# Redesigning a minibinder for mosquito peptidyl-tRNA hydrolase

The target is peptidyl-tRNA hydrolase from Culicinae mosquitoes.

Target sequence: MSSTSAAAKLVQYVVVNGEIAKSWPKGAVIAQCCHAVSAVSHLYSSDPDTVEYFKDLDNMHKVVLEAPDVGKLNSLGEVLQQNDIKHKVWIEQPENIPTCIALKPYRKEDVHKYVKKFKLLS

Starting binder: GNYTVEVRYDKNSGYYLYYVYDGNGELYETVSLDPDDDDSYEEARAALQALVDEGLLDSFTLKR

Predicted structure:
């Protein structure tokens, strides 16, 4: 129940391109998120937050948000890069379209200001 | 008004989700509330208040 209180403080943000969320098949959109999460988790597998996050496999909490369009998604990517926030932008081929950004696991307070303007994907 | 609202705490995201149902019981709108964001609180309040102002919803209560 409350066996992993430190892990409960860590969250993984995923921000989806709202244009594809509206027009692509549901399974395709889900696959994009899976790609980004897998990639970012592998890229930062040695990061202490990632290590701690994966200690409780039943409570790997995620927040899936929507950027209204690709421009807003790209702007997020730039801000994250400028502030050294560890993330992966998934670019789907052959379309060469940014489909989503996944952050590594962070404490909400460390990254909230970058993502708070986006609404939950619904 | 005959609209209703159900609230759920989504443990996975940490948001409160307000499901607004119309008079036929069909989902009309979902309003999300990030309790750690004062702007989110005001946005959720305004969205639900608009339904009250339109006469669709009688009242609502927001979580913190």
């Amino acid at each position: 129940m409350s066996s992993t209180s430190a892990a409960a403080k860590l969250v993984q943000y995923v921000v989806v391109n709202g244009e594809i969320a509206k027009s692509w098949p549901k399974g395709a959109v889900i696959a994009q998120c899976c790609h980004a999460v897998s990639a970012v988790s592998h890229l930062y597998s040695s990061d202490p937050d990632t290590v701690e996050y994966f200690k409780d496999l039943d409570n790997m909490h995620k927040v899936v948000l929507e950027a209204p369009d690709v421009g807003k998604l790209n702007s997020l990517g730039e801000v994250l890069q400028q502030n050294d926030i560890k993330h992966k932008v998934w670019i789907e081929q052959p379309e060469n379209i940014p489909t989503c950004i996944a952050l590594k696991p962070y404490r909400k307070e460390d990254v909230h200001k970058y993502v708070k303007k986006f609404k939950l994907l619904s | 008004g005959n609209y209703t609202v159900e609230v759920r705490y989504d443990k996975n995201s940490g948001y409160y989700l307000y499901y607004v149902y119309d008079g036929n019981g069909e989902l009309y709108e979902t309003v999300s509330l990030d309790p750690d964001d004062d702007d989110s609180y005001e946005e959720a309040r305004a969205a639900l208040q608009a339904l009250v102002d339109e006469g669709l919803l009688d009242s609502f209560t927001l979580k913190r």

All structures and binding effects here are computed estimates, untested by experiment.

Step 1. The first replacement is D37->L, in a binder loop where the aspartate forms a salt bridge with the target's K116. Predicted binding is reduced, so the starting design stays. The variant cannot be placed reliably on the target, leaving no new contacts to inspect. Leucine probably gives up the charge pairing without supplying a good fit in return.

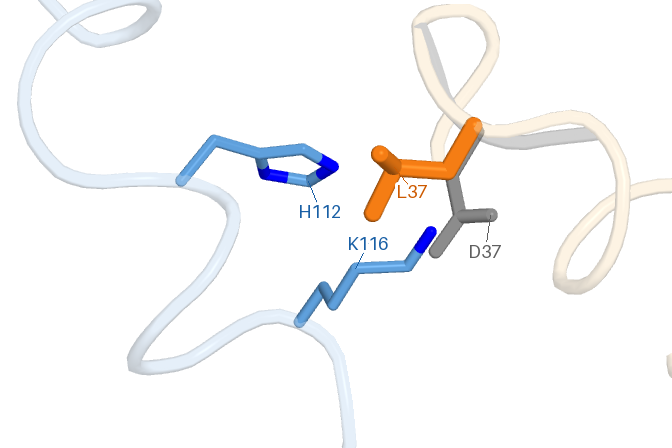
D37->L laid onto the earlier design's pose near target H112 and K116, with the old side chain gray, the new one orange and target residues blue. Only one of the repeated predictions is pictured each time, with dashes for its possible hydrogen bonds; the text follows the consensus of the predictions, so the two can differ.

Step 2. K11->Q + S13->V alters another binder loop, where K11 makes a backbone hydrogen bond to the target's H61 and S13 rests against the target's V63. The variant is expected to be a weaker binder and is dropped. Its position on the target is uncertain. Branched valine may crowd a spot that suits serine, though either replacement could be responsible.

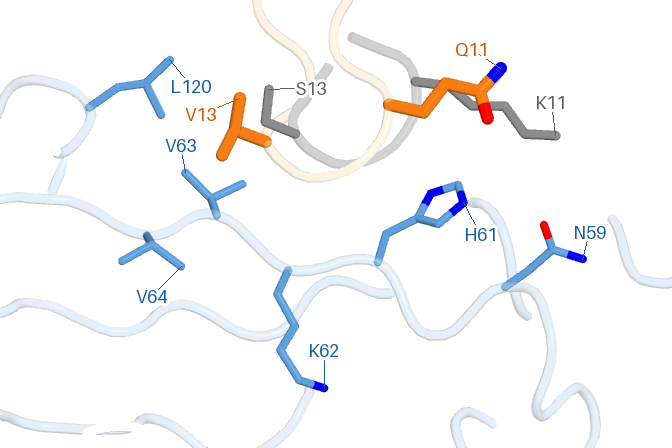
K11->Q + S13->V laid onto the earlier design's pose, near target H61, K62, V63 and L120.

Step 3. N2->R + S13->N changes the same serine beside target V63, along with a loop residue that has no lasting contact with the target. The result is a predicted loss, and neither is kept. No dependable binding arrangement emerges. Since N2 takes no steady part in the interface, the larger side chain at position 13 is the likelier cause.

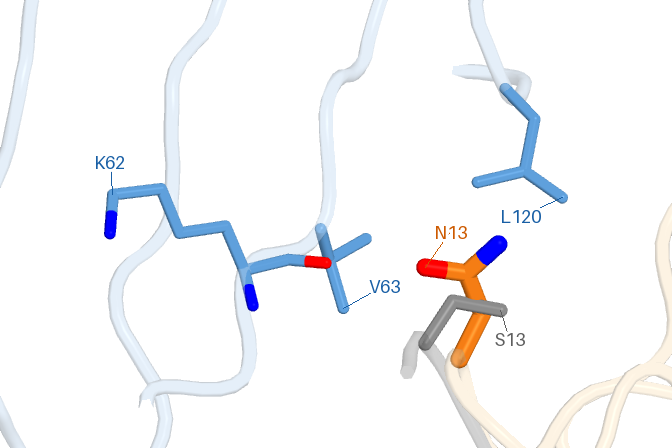
S13->N beside target K62, V63 and L120.

Step 4. K11->E reverses the charge of the loop residue whose backbone bonds to target H61. Predicted binding is essentially unchanged, and lysine stays. Glutamate makes the same hydrogen bond, which may explain the indifference: a contact made through the backbone can survive a very different side chain.

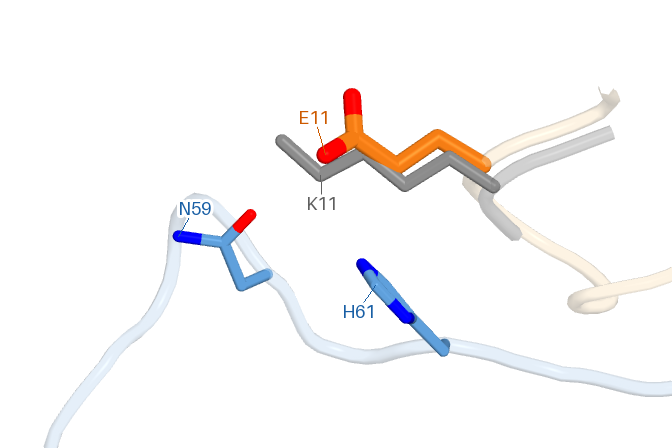
K11->E beside target N59 and H61.

Step 5. N12->E + D37->F changes both loops. Binder N12 lies against target H61 and hydrogen-bonds to the backbone of K62, while binder D37 pairs with target K116. Predicted binding is greatly improved, and this becomes the best design so far. E12 keeps the asparagine's contacts and adds backbone and side-chain hydrogen bonds to H61. F37 settles against K108, E109 and H112 on a target helix, where a flat ring plausibly suits the histidine and the carbon-rich stems of the charged residues. The binder also shifts: its D10 and L17 now meet target L120 and its Y15 reaches target L65, while its K11 lets go of H61 and its S32 no longer rests against L120. The gain cannot be divided between the two replacements.

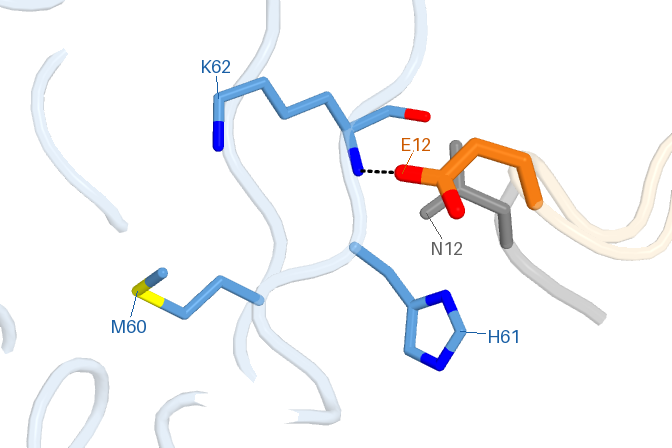
N12->E beside target M60, H61 and K62.

Step 6. E12->D + F37->D shortens the glutamate that bonds to target H61 and K62, and puts aspartate back in place of the ring against the target helix. The variant is far inferior by the score, so E12 and F37 remain. The complex is too uncertain to read contacts from. Lost reach at position 12 and lost packing at position 37 could both contribute.

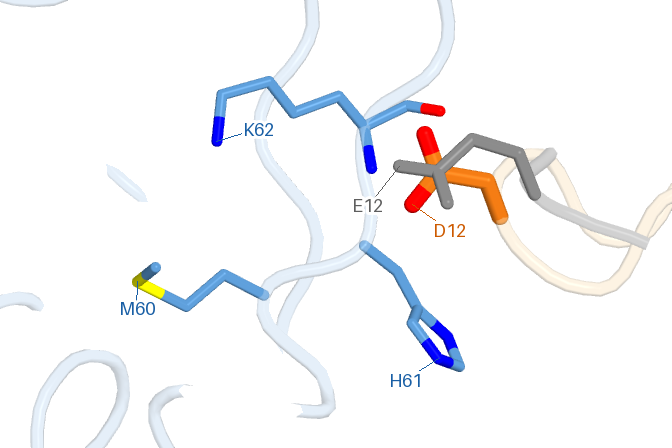
E12->D beside target M60, H61 and K62.

Step 7. Next comes S32->T + F37->D. S32, on the binder's third strand, touches target K119 and hydrogen-bonds to the backbone of L120, and F37 covers target K108, E109 and H112. A large predicted loss follows, and the pair is discarded. The binder finds no well-defined position. Removal of the ring, shared with the previous step, is a natural suspect, although threonine's effect is not isolated.

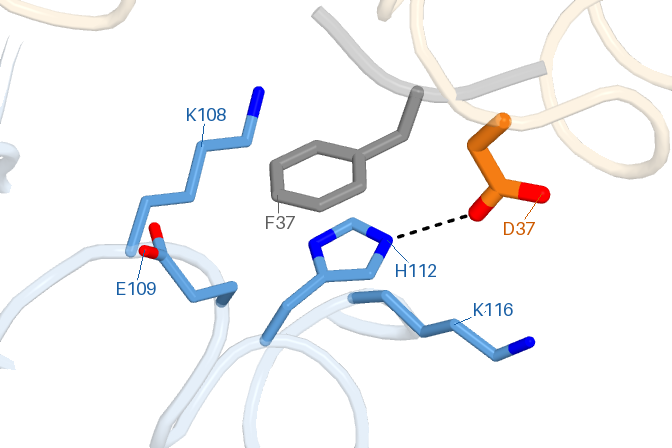
F37->D beside target K108, E109, H112 and K116.

Step 8. E12->D + S32->Q changes the residues bonded to target H61 and K62 and to target L120, leaving F37 in place. Predicted binding is sharply reduced, and the best design so far stands. D12 only grazes H61 and K62. Q32 keeps serine's contacts and adds a bond to the backbone of target F118, but binder D10, Y15 and T30 lose their contacts with target L120, L65 and K119, respectively. Aspartate has glutamate's charge but is one carbon shorter, so reach may be the problem. Glutamine may also disturb its neighbors.

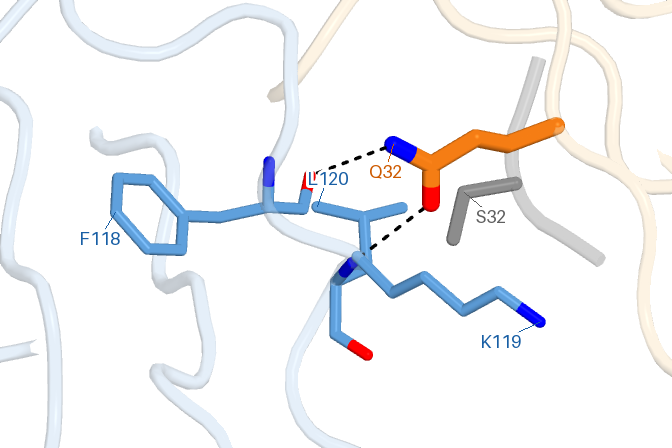
S32->Q beside target F118, K119 and L120.

Step 9. F37->I, on its own, swaps the ring against target K108, E109 and H112 for a branched hydrophobic side chain. This is expected to be a much weaker binder, so phenylalanine stays. Isoleucine touches the same residues, so the local contacts alone do not explain the loss. Elsewhere, binder S13 and E43 gain links to target K108 and K116, while binder Y15 leaves target L65 and binder T30 and S32 lose contacts with target K119. The broad, flat ring may seat the whole binder in a way that isoleucine cannot, which would also fit the result for leucine in step 1.

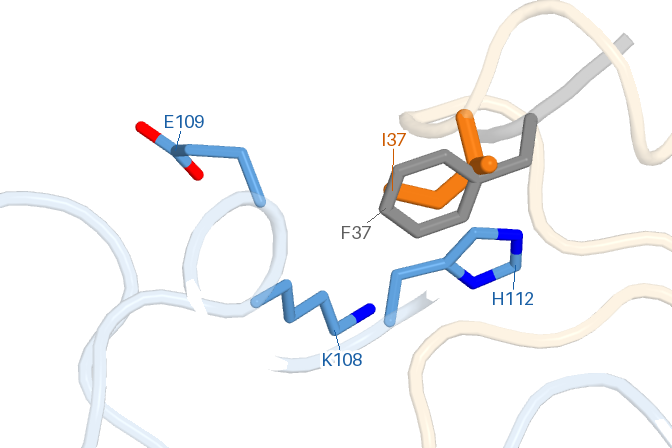
F37->I beside target K108, E109 and H112.

Step 10. E12->T + S13->W replaces adjacent loop residues that together meet target H61, K62 and V63. Predicted binding falls steeply, and both are set aside. With no trustworthy model of the complex, the cause can only be inferred: threonine may fail to reproduce glutamate's hydrogen bonds, and tryptophan may be too bulky beside V63.

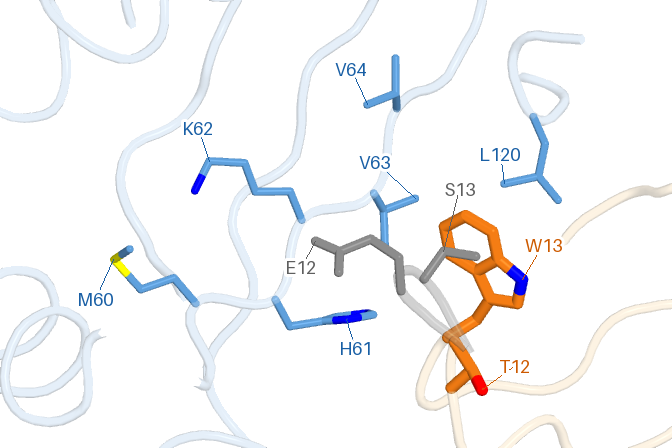
E12->T + S13->W near target H61, K62, V63 and L120.

Step 11. E12->Y + E43->D replaces the glutamate bonded to target H61 and K62, and shortens a binder helix residue that only brushes target K116. The variant is inferior by the score and is not kept. D43 forms a salt bridge with K116, but Y12 makes little contact with H61 or K62, and binder S13 moves from target V63 to L120. The new charge pair apparently does not make up for the loosened loop.

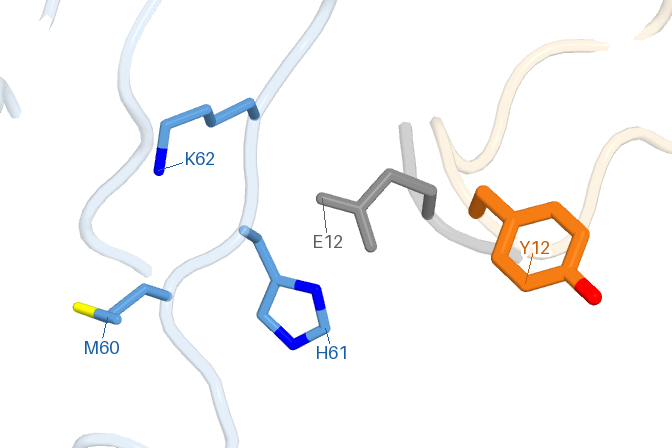
E12->Y beside target M60, H61 and K62.

Step 12. Y19->Q + F37->N exchanges two aromatic residues for amides. Y19, on the binder's second strand, lightly touches target S122, and F37 lies on the target helix. The predicted loss is large, so both rings stay. Q19 has no stable contact, and N37 merely skims target H112 and K116. The binder shifts, gaining contacts through its S32, D34 and D36, but its D10 leaves target L120, its Y15 leaves target V63 and its E12 loses a hydrogen bond to target H61. This again suggests that F37 helps position the binder, though Q19 may share the blame.

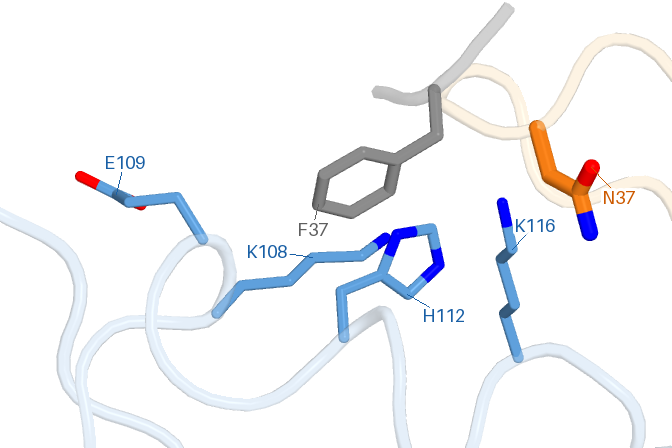
F37->N beside target K108, E109, H112 and K116.

Step 13. E12->Q + D34->Y removes two negative charges from the binder's loops, one bonded to target H61 and the other paired with target K108. Predicted binding is greatly reduced, and neither is carried forward. The modeled placement is unreliable. Glutamine is about as long as glutamate, so charge may matter at position 12, but giving up the salt bridge to K108 could equally account for the result.

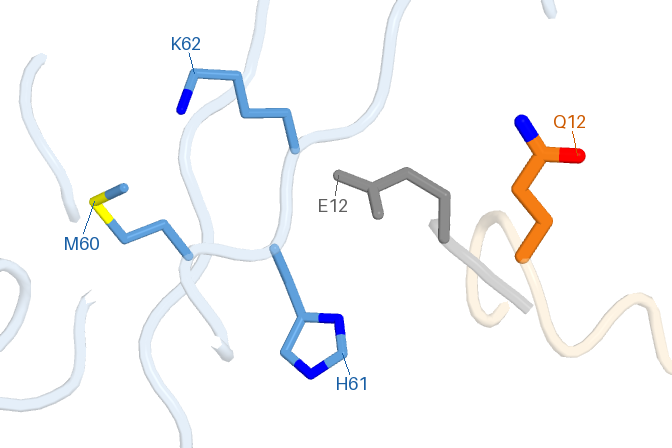
E12->Q beside target M60, H61 and K62.

Step 14. Y15->R + S32->V changes two binder strands. Y15 lies across target V63, L65 and L120, while S32 meets target K119 and the backbone of L120. A far weaker binder is expected, and the best design so far is retained. No convincing complex is found. Arginine probably suits that hydrophobic patch poorly, and valine has no hydroxyl to offer the target's backbone, so either could do harm.

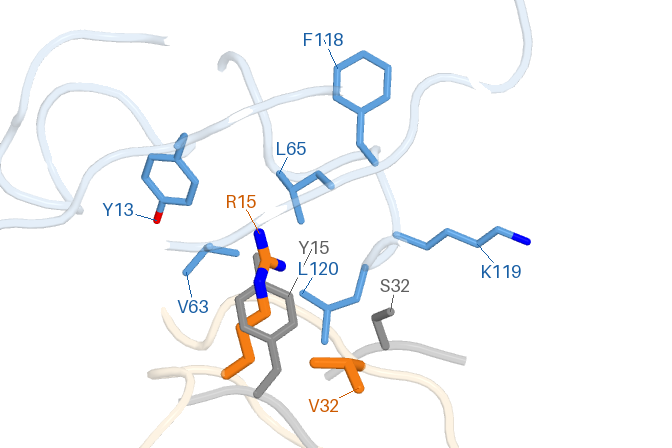
Y15->R + S32->V near target V63, L65, K119 and L120.

Step 15. T30->Y puts a large aromatic residue on the binder's third strand, where threonine hydrogen-bonds to target K119. The outcome is a predicted gain, making this the best design so far. Y30 lies against target K119 and S122, makes a backbone hydrogen bond to K119, bonds to the backbone of L120 and S122, and reaches across to hydrogen-bond with E66. Binder Y19 now touches and bonds to S122, and binder S32 rests against L120 again. Tyrosine's combination of a broad ring and a distant hydroxyl likely helps secure the target's C-terminal tail.

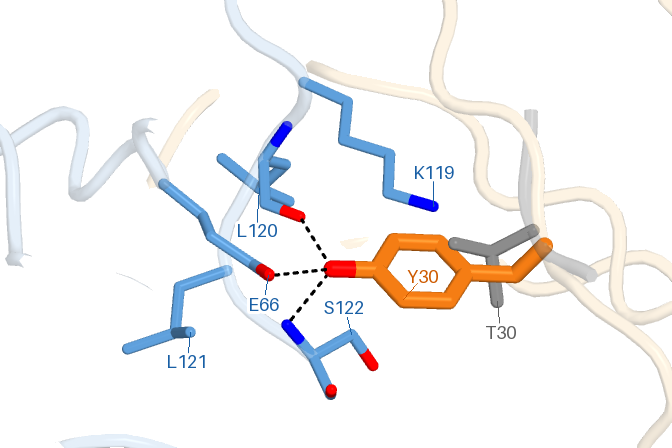
T30->Y beside target E66, K119, L120 and S122.

Step 16. S13->Q lengthens the small loop residue resting against target V63. Predicted binding is much reduced, and serine is kept. The variant has no clear position on the target. Here the loss belongs to position 13 alone, and together with the valine, asparagine and tryptophan variants it suggests there is little room for anything larger than serine.

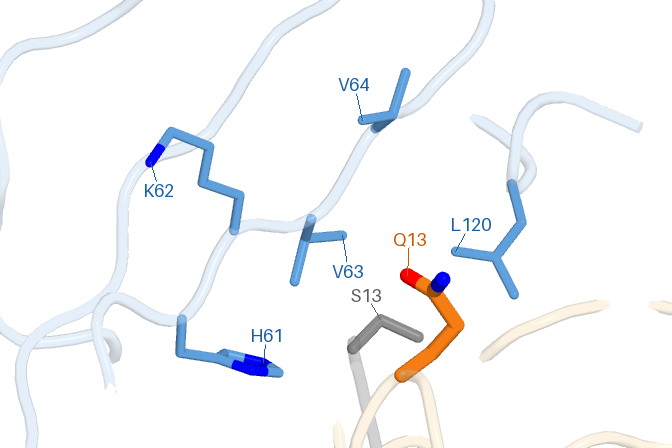
S13->Q near target H61, K62, V63 and L120.

The best design overall comes from step 15 and carries N12->E + T30->Y + D37->F. It is far superior to the starting binder by the score, and its interface is predicted with confidence.

Final binder: GNYTVEVRYDKESGYYLYYVYDGNGELYEYVSLDPDFDDSYEEARAALQALVDEGLLDSFTLKR

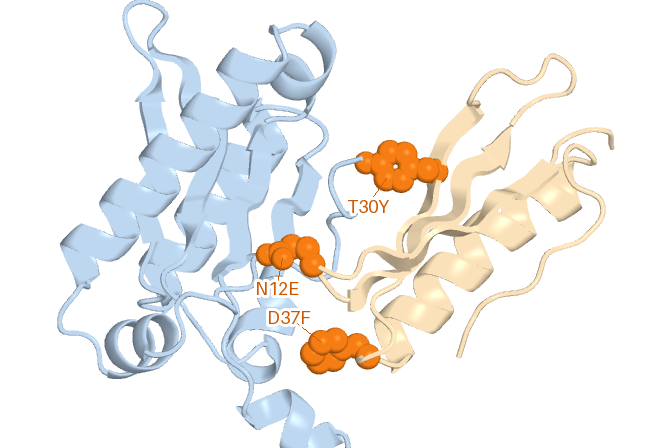
The final complex, with the target pale blue, the binder pale orange and the side chains from N12->E + T30->Y + D37->F as orange spheres.

The predictions favor a binder that engages three parts of this target. Along the target's H61 to V63, they favor glutamate at binder position 12 for hydrogen bonding and a small serine at 13, while position 11 accepts either lysine or glutamate. On the target's hydrophobic patch and tail, they favor tyrosine at binder position 15 over V63, L65 and L120, and tyrosine at 30 linking E66 with K119 to S122, supported by the binder's D10, L17, Y19 and S32. On the target helix, they favor phenylalanine at binder position 37, with the binder's D34 and D36 pairing with target K108 and its D39 with target K116.

The clearest things to avoid, each a large predicted loss on its own, are isoleucine in place of the ring at 37 and glutamine at 13. Leucine and small polar residues at 37 also fare poorly in the predictions. So does every variant that replaces E12, Y15, Y19, S32 or D34, though those replacements always come in pairs and their individual costs remain uncertain.